The target is a PD-(D/E)XK endonuclease-like domain-containing protein from Candidatus Bipolaricaulota.

Target sequence: MLAERLDQFFQREERNRPRDYFYVSEVGKCPRQIYYSVKGFPRPPLDGLTARKLAVGDDAHRRLAQALFGMGVVVAAEVPMPPGSLFHGRCDTIVSLDGKNYVVEVKTAHPYSFDQMTSGPRRDHYLQLQLYLHYFRIPQGIVLAENKATQELKEFVVSLDRAEVDRVIRTFERLRQMIFAEDRLPPLPGQEEKRDWEFDQCRYCPYVPFCSEDVDVLPGRHAGTEPEPVLSVSDTERAGPRTLFDDPRQASARG

Starting minibinder sequence: IDFQVLAKLIDGMSPEDYEKLYKALKKLLKAIKKMIEEAEDDDDDDDDDELDELRHIYEQLKLIIKFMKYYYKWRVIRRRRRR

This is the structural model for those sequences.
């Protein structure tokens, strides 16, 4: 009785408006997914369970941000990307530790995904942090991950990698030409486009119906949800569906 | 293709007008597909550019129809929720 009413209360529409820029959170995503997103294609509605899962991630981010402020280490918070860049986005915080500035991105992770983080953060989060390091001219950053079940923390110190930044920027400059100048749907992704994928992105893509050659293909049960293992709080500028604990297969070690 | 214009058009439609347009576009898609299939079976090699243009039109129309289908479907859910 109450559970159904709570699902209806938390259910929300997914508004997707056309734009002429990219989000930092789109780094590492399928070029076709980016096309549909920037052109304002409709997304499946966000159900109440998914909305509640996103709220958990938002609450954890808020709590950890408040702690960082209380520690007196925060130099800046919610720092937007500079005007004129290819990308829009806001980094979570910039902190000063022992006289050095760090861009800090807070993530929450399903326990399985948290346990799989041994050598570094998820590949897409790593590349997203690289963009912030580049544009803010800060040579190091931290991905701070919290286990959703235990509240344990892992941190990964990341140094600016100019080669990775240059590769990402070149990729998105080509996408800008293709999508905005030529108004052309990108081809289906090949091996090069998939190099940074740690999971099958089509399982979670809200745009599968538009991409399929067969009009009878239904959206997958995970369409429009975020892949595990980590919810990114910085993705709040994108109104995208997210998943938390629905499917163990979504909890890939690096994705 | 300006999908924002298409979205505004759909927002202003009655359910009856939407259904008429949707069905008409699906019939057109089928007709173009048949024209493509007939052109591919014809080994007359002239006008490959026309066949490429038909294929382009087909893909654009397919994308438009799918946009309409899901924009309308999920807009109806949003309007019901807002009430």

All structures and binding effects described here are computed predictions, not laboratory measurements.

The first mutant, K66->W, is expected to hurt binding badly. In the starting design, K66 on the binder's third helix lies against the target's F210 and V215 and hydrogen bonds to the backbone of target P209 and S212. With tryptophan there, the model cannot place the binder with any certainty, so there are no new contacts to read. A plausible inference is that a site suited to a slender, flexible chain cannot take a broad, rigid ring. The starting design is kept.

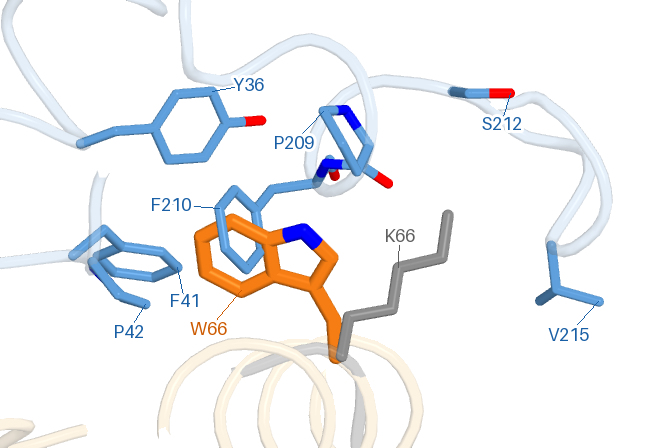
Binder mutation K66->W is laid onto the earlier design's pose near target P209, F210, S212 and V215, with the old side chain in gray, the new one in orange and target residues in blue. Only one of the repeated predictions is pictured each time, with dashes for its possible hydrogen bonds; the text goes by what most predictions agree on, which may be fewer bonds.

At the same position, K66->M is expected to leave binding about the same. Methionine gives up the lysine's hydrogen bonds but makes nonpolar contact with target P209, F210 and V215, and binder L63 picks up a contact with target L185. Taken with the tryptophan result, this suggests that a long, unbranched shape matters more here than the positive charge. With nothing gained overall, K66 stays.

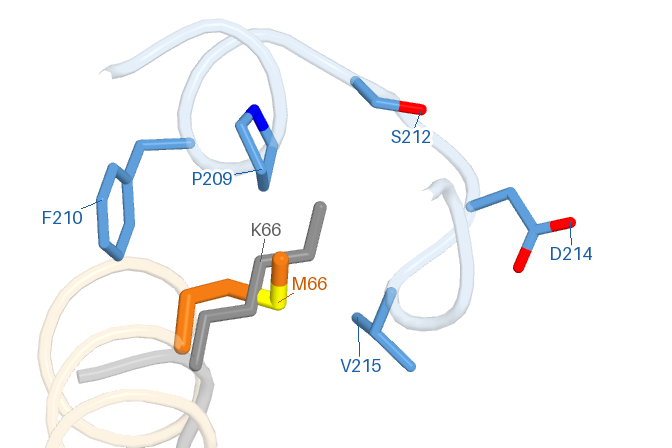
Binder mutation K66->M is shown with target P209, F210, S212, D214 and V215.

F3->Y, on the binder's first helix, is expected to help. The phenylalanine rests against target F41, and the tyrosine keeps that contact while also reaching target K39. On the third helix, binder L63 gains contacts with target Y35 and L185. Tyrosine offers the same aromatic ring with a polar tip, which may suit a spot where a hydrophobic residue borders a charged one, although no new hydrogen bond appears. This mutant becomes the best design so far, and Y3 is carried forward.

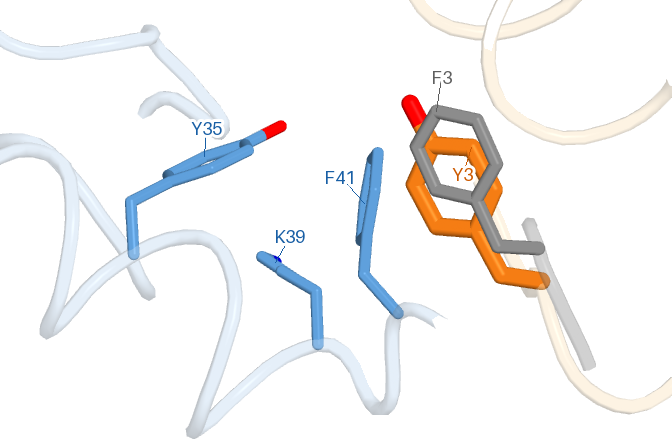
Binder mutation F3->Y is shown with target Y35, K39 and F41.

The double mutant Y3->N/F67->W is expected to hurt a great deal. In the best design so far, both positions meet target F41, with binder Y3 also touching target K39 and binder F67, on the third helix, also touching target P42. The mutant has no reliable binding pose. Asparagine removes an aromatic surface from one side of this patch while tryptophan adds bulk on another, and either could be responsible. Neither mutation is kept.

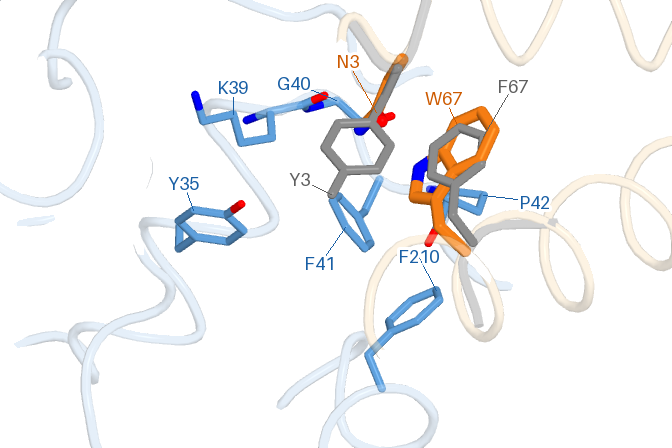
Binder mutations Y3->N/F67->W are laid onto the earlier design's pose near target Y35, K39, F41, P42 and F210.

Little change in binding is expected from K62->Q/R78->K, both on the third helix. Binder K62 only grazes target E213 in the best design so far, and glutamine does the same. At position 78, lysine lies against target E13 as arginine does, and keeps the positive charge. Elsewhere, binder E59 gains a contact with target L185 and binder K69 forms a salt bridge with target D216, with no net benefit. The likely reading is that one mutation alters a marginal contact and the other is conservative. The best design so far is unchanged.

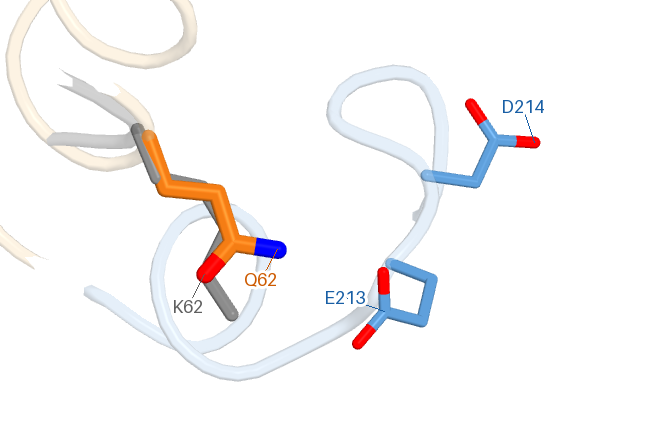
Binder mutation K62->Q is shown with target E213 and D214.

F67->E/Y70->F is expected to hurt severely. Before the change, binder F67 covers target F41 and P42, while binder Y70, one helical turn along, covers target P209 and F210. Afterwards, the model finds no dependable arrangement for the complex. Putting a carboxylate against a nonpolar patch is the more obvious suspect, since burying a charge without a partner is costly. However, the loss of the tyrosine hydroxyl is not tested alone and cannot be cleared. Both mutations are dropped.

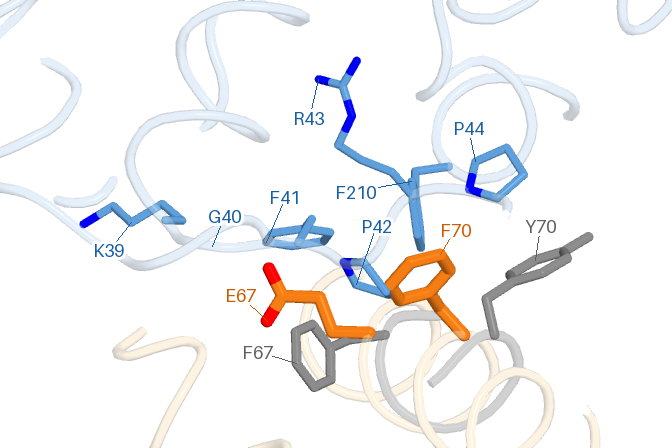
Binder mutations F67->E/Y70->F are laid onto the earlier design's pose near target F41, P42, R43, P44 and F210.

With I1->M/E59->Q, the mutations are expected to help binding. The binder's first residue hydrogen bonds to target D183 through its backbone, and does so as either isoleucine or methionine. On the third helix, E59 has no persistent target contact, whereas Q59 settles against target L185. Binder K62 also makes firmer contact with target E213. Removing a negative charge may make it easier for this stretch of helix to approach a leucine and the acidic E213, though the contribution of each mutation is unresolved. Both enter the best design so far.

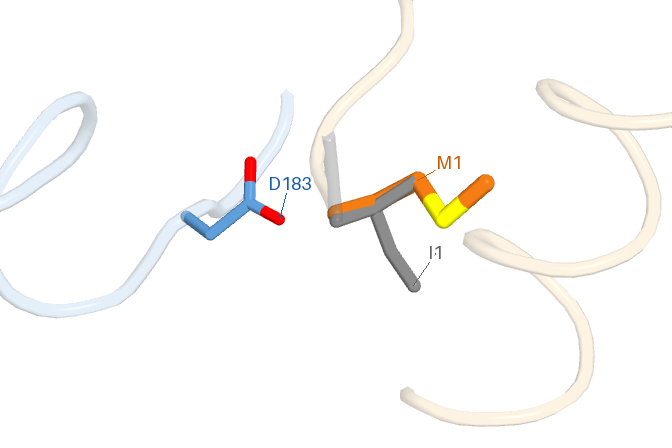
Binder mutation I1->M is shown with target D183.

Y3->S/K73->E is expected to hurt markedly. Serine hydrogen bonds to the backbone of target K39 but loses the tyrosine's ring contacts with K39 and F41. On the third helix, where K73 has no lasting partner, E73 touches target L218. The binder shifts: its M1 moves onto target F41, its H56 meets target R184 and its Q60 hydrogen bonds to target Y35. At the same time, binder W74 comes away from target P42 and R43, and binder K62 from target E213. Both mutants that shrink position 3 fare poorly, which is consistent with a need for the ring, but each carries a second mutation, here a charge reversal. Y3 and K73 are retained.

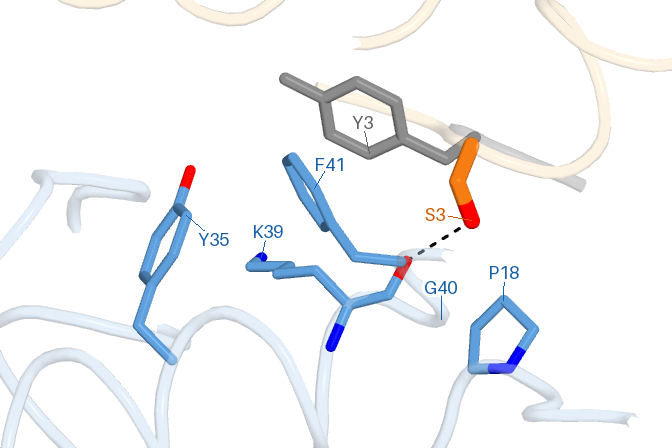
Binder mutation Y3->S is shown with target P18, Y35, K39, G40 and F41.

Q4->G/K62->R is expected to help. On the first helix, glycine keeps only a trace of the glutamine's contact with target P18. At binder position 62, the lysine's salt bridge with target E213 gives way to an arginine that hydrogen bonds to the backbone of target F210 and lies along target V215. The longer reach and extra hydrogen bond donors of arginine may explain the gain, although G4 could also contribute. The improvement comes even though R62 sits near the like charge of target R32 and binder R82 loses its salt bridge with target E13. G4 and R62 are carried forward in the best design so far.

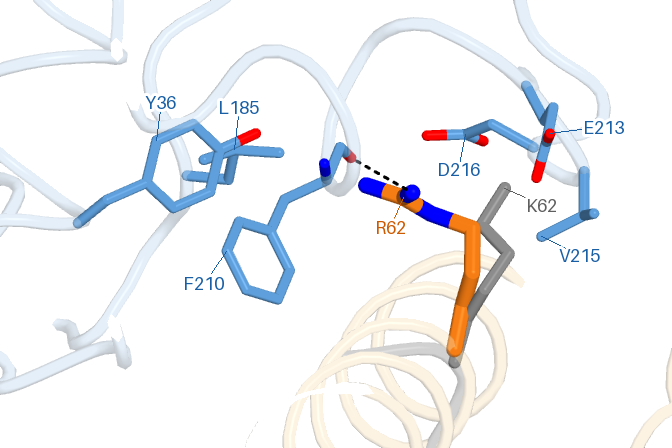
Binder mutation K62->R is shown with target Y36, L185, F210, E213, V215 and D216.

The single mutation K69->D, on the third helix, is expected to hurt substantially. Neither the lysine nor the aspartate holds a stable contact with the target, yet the pose moves. Binder R62 loses its hydrogen bond to the backbone of target F210, and binder K66 loses the one to target P209, while binder Y70 gains a contact with target P42. Direct contacts at position 69 do not explain this. One possibility is repulsion from the target's acidic loop of E213, D214 and D216, and another is that aspartate, a poor helix former, disturbs the helix. K69 stays.

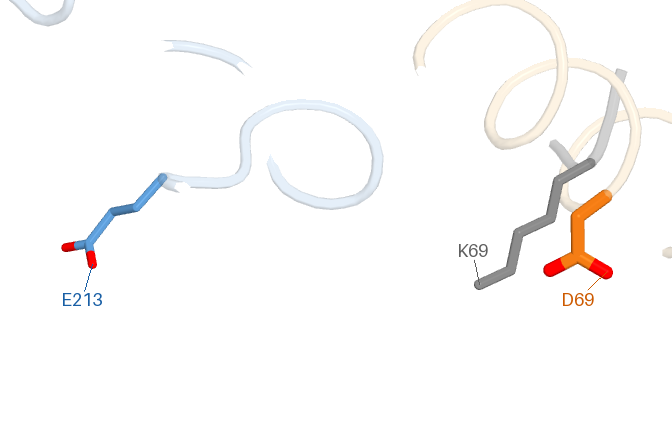
Binder mutation K69->D is shown with target E213.

V5->A/F67->I is expected to hurt. Position 5, on the binder's first helix, has no regular target contact as either residue. I67 still touches target F41 and P42, but the binder sits differently, losing the backbone hydrogen bond from its M1 to target D183 and the contacts of its Y3 with target K39 and its L63 with target Y35. New links from binder Y22, K26 and Q60 to target D216, V215 and Y35, respectively, do not compensate. A smaller, branched isoleucine may fill the site less well than a flat ring, though A5 could also alter the binder's own packing. Neither mutation is adopted.

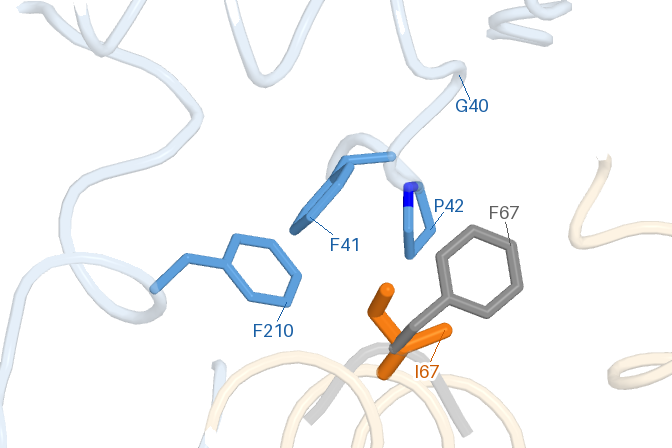
Binder mutation F67->I is shown with target G40, F41, P42 and F210.

The pair K30->R/H56->Y is expected to help binding. Position 30, on the binder's second helix, stays clear of the target with either side chain. On the third helix, H56 only brushes the target's E182, D183 and R184, whereas Y56 hydrogen bonds to the backbone of E182 and D183 and rests against R184. The tyrosine appears long enough to span a gap that histidine leaves open. That makes it the likelier source of the gain, although it is not tested without R30. Both mutations join the best design so far.

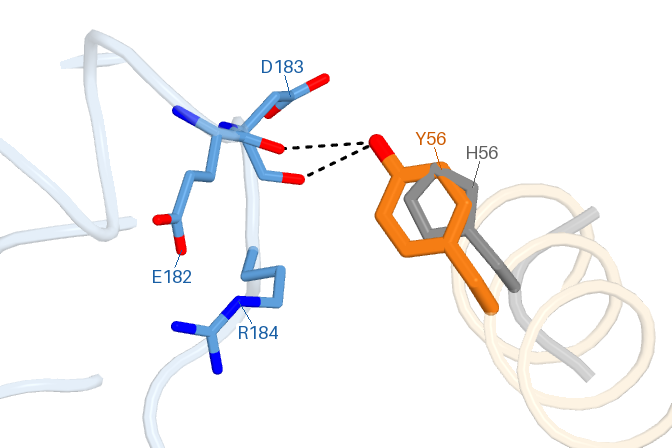
Binder mutation H56->Y is shown with target E182, D183 and R184.

Tried on this updated design, K69->D is again expected to hurt badly. Here the lysine makes glancing contact with target V215 and D216, and the aspartate makes none that persists. The pose shifts, and the hydrogen bonds from binder R62 and K66 to the backbone of target F210 and P209 are lost as before, along with the contact between binder L63 and target F41. Binder R62 instead forms a salt bridge with target D214, and binder R78 touches target E13. Seeing the same hydrogen bonds break in two backgrounds strengthens the inference that aspartate here unsettles the binder's hold on this part of the target. The lysine is kept.

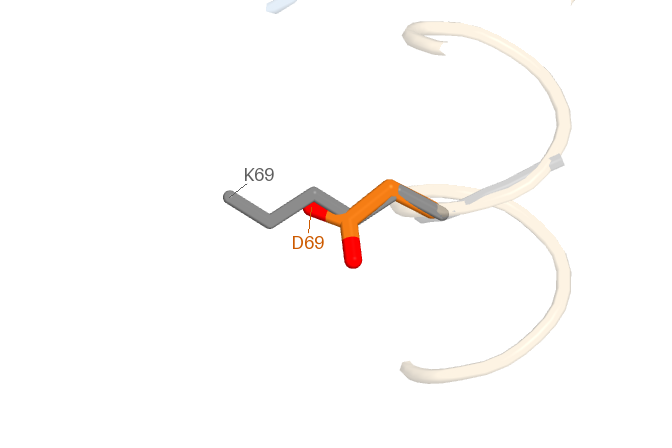
Binder mutation K69->D is shown with the old binder laid onto the new pose and no target residue close enough to be drawn.

K26->L, on the second helix, is expected to make little difference. The lysine has no consistent partner, while leucine reaches target V215, a reasonable nonpolar match. Binder K69 and K73 gain salt bridges with target E226 and E228, and binder R78 touches target E13, but binder R75 loses its salt bridge with E13. These gains may be too peripheral to matter, or may be offset by the loss. The best design so far keeps K26.

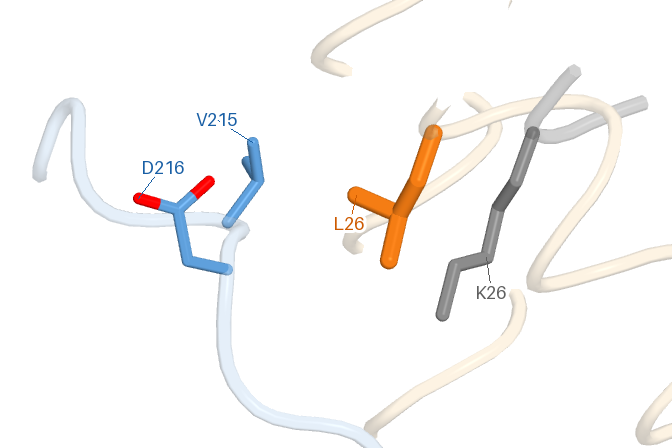
Binder mutation K26->L is shown with target V215 and D216.

For D52->E, the expected effect on binding is neutral. This position on the third helix does not engage the target with either residue, and the mutation preserves the charge while lengthening the side chain a little. The only new feature is that binder R79 comes near the like charge of target R15, with no evident cost. D52 remains.

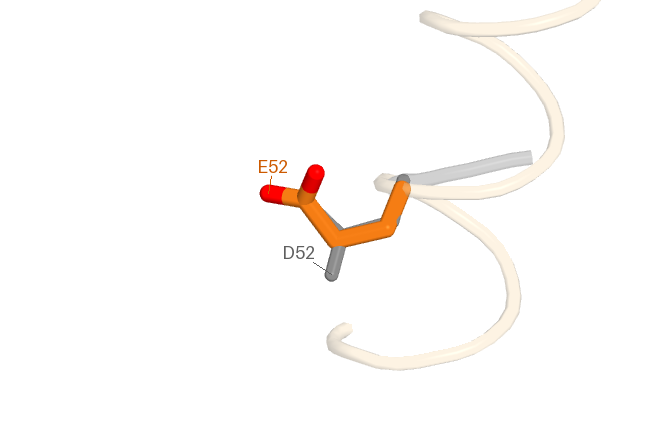
Binder mutation D52->E is shown with no target residue close enough to be drawn.

L6->I/E38->Q is expected to hurt. These positions, on the binder's first and second helices, have no sustained target contact before or after. Farther away, binder R75 loses its salt bridge with target E13, and binder R78 moves from target P45 to E13. The contacts do not explain the result well, since the same salt bridge is lost with K26->L at no net cost. An indirect effect on how the binder's helices fit together is possible. The mutations are discarded.

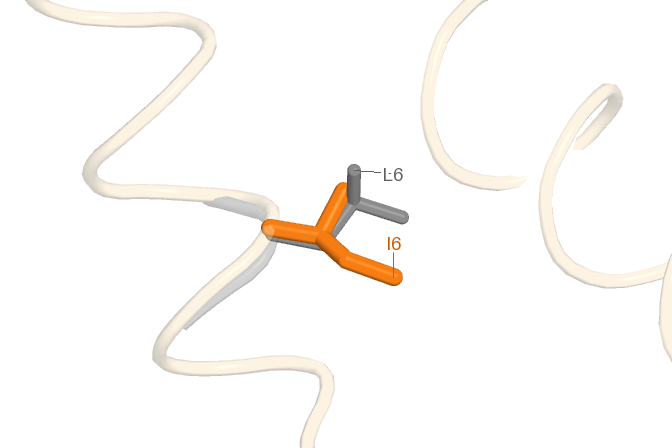
Binder mutation L6->I is shown with no target residue close enough to be drawn.

The best design overall carries I1->M/F3->Y/Q4->G/K30->R/H56->Y/E59->Q/K62->R. It is predicted to bind far better than the starting design, and its interface is modelled with confidence.

Final sequence: MDYGVLAKLIDGMSPEDYEKLYKALKKLLRAIKKMIEEAEDDDDDDDDDELDELRYIYQQLRLIIKFMKYYYKWRVIRRRRRR

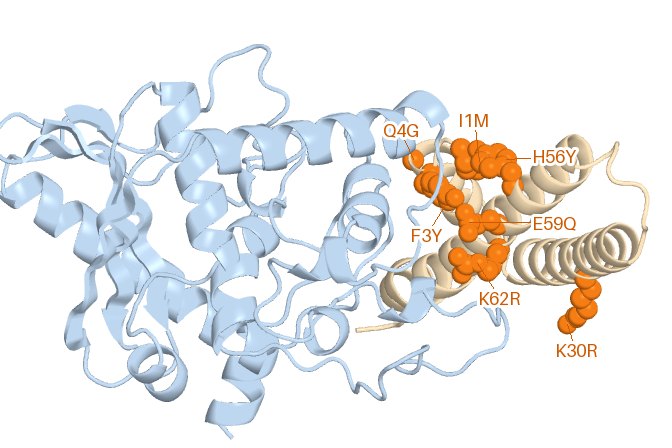
The whole final complex is shown with the target in pale blue, the binder in pale orange and the side chains that differ from the start as orange spheres.

The predictions favor a binder that covers the target's hydrophobic surface around F41, P42, P209 and F210 with aromatic and aliphatic side chains, mostly from one long helix. Binder F67 meets target F41 and P42, and binder L63 sits among target Y35, F41 and L185. Binder Y70 covers target P209 and F210, binder Y71 touches target P42, and binder W74 spans the target's P42 to P45 loop and F210. Of these, L63, Y71 and W74 are supported only by their modelled contacts, since they are never mutated. From the first helix, tyrosine is favored over phenylalanine at position 3, beside target K39 and F41.

Around that core, the predictions favor side chains long enough to reach the target's exposed backbone. Tyrosine at binder position 56 hydrogen bonds to target E182 and D183, with Q60 and the backbone of M1 also bonding to D183, and a neutral Q59 lies beside target L185. Arginine at binder position 62 bonds to the backbone of target F210 and S212 and, in the final model, also forms a salt bridge with E213. The preferences at 56, 59 and 62 all come from double mutants. Binder position 66 suits a slim, flexible chain, either lysine or methionine, against target F210 and V215. At the far end of the helix, binder R75 pairs with target E13 and binder R78 rests on target P45, though that salt bridge appears dispensable.

The clearest things to avoid are tryptophan at binder position 66 and aspartate at 69, each predicted to be very damaging alone. With less certainty, because the mutations come in pairs, the predictions also argue against a small polar residue at 3, an acid at 73, and replacing F67 with anything charged, bulkier or branched.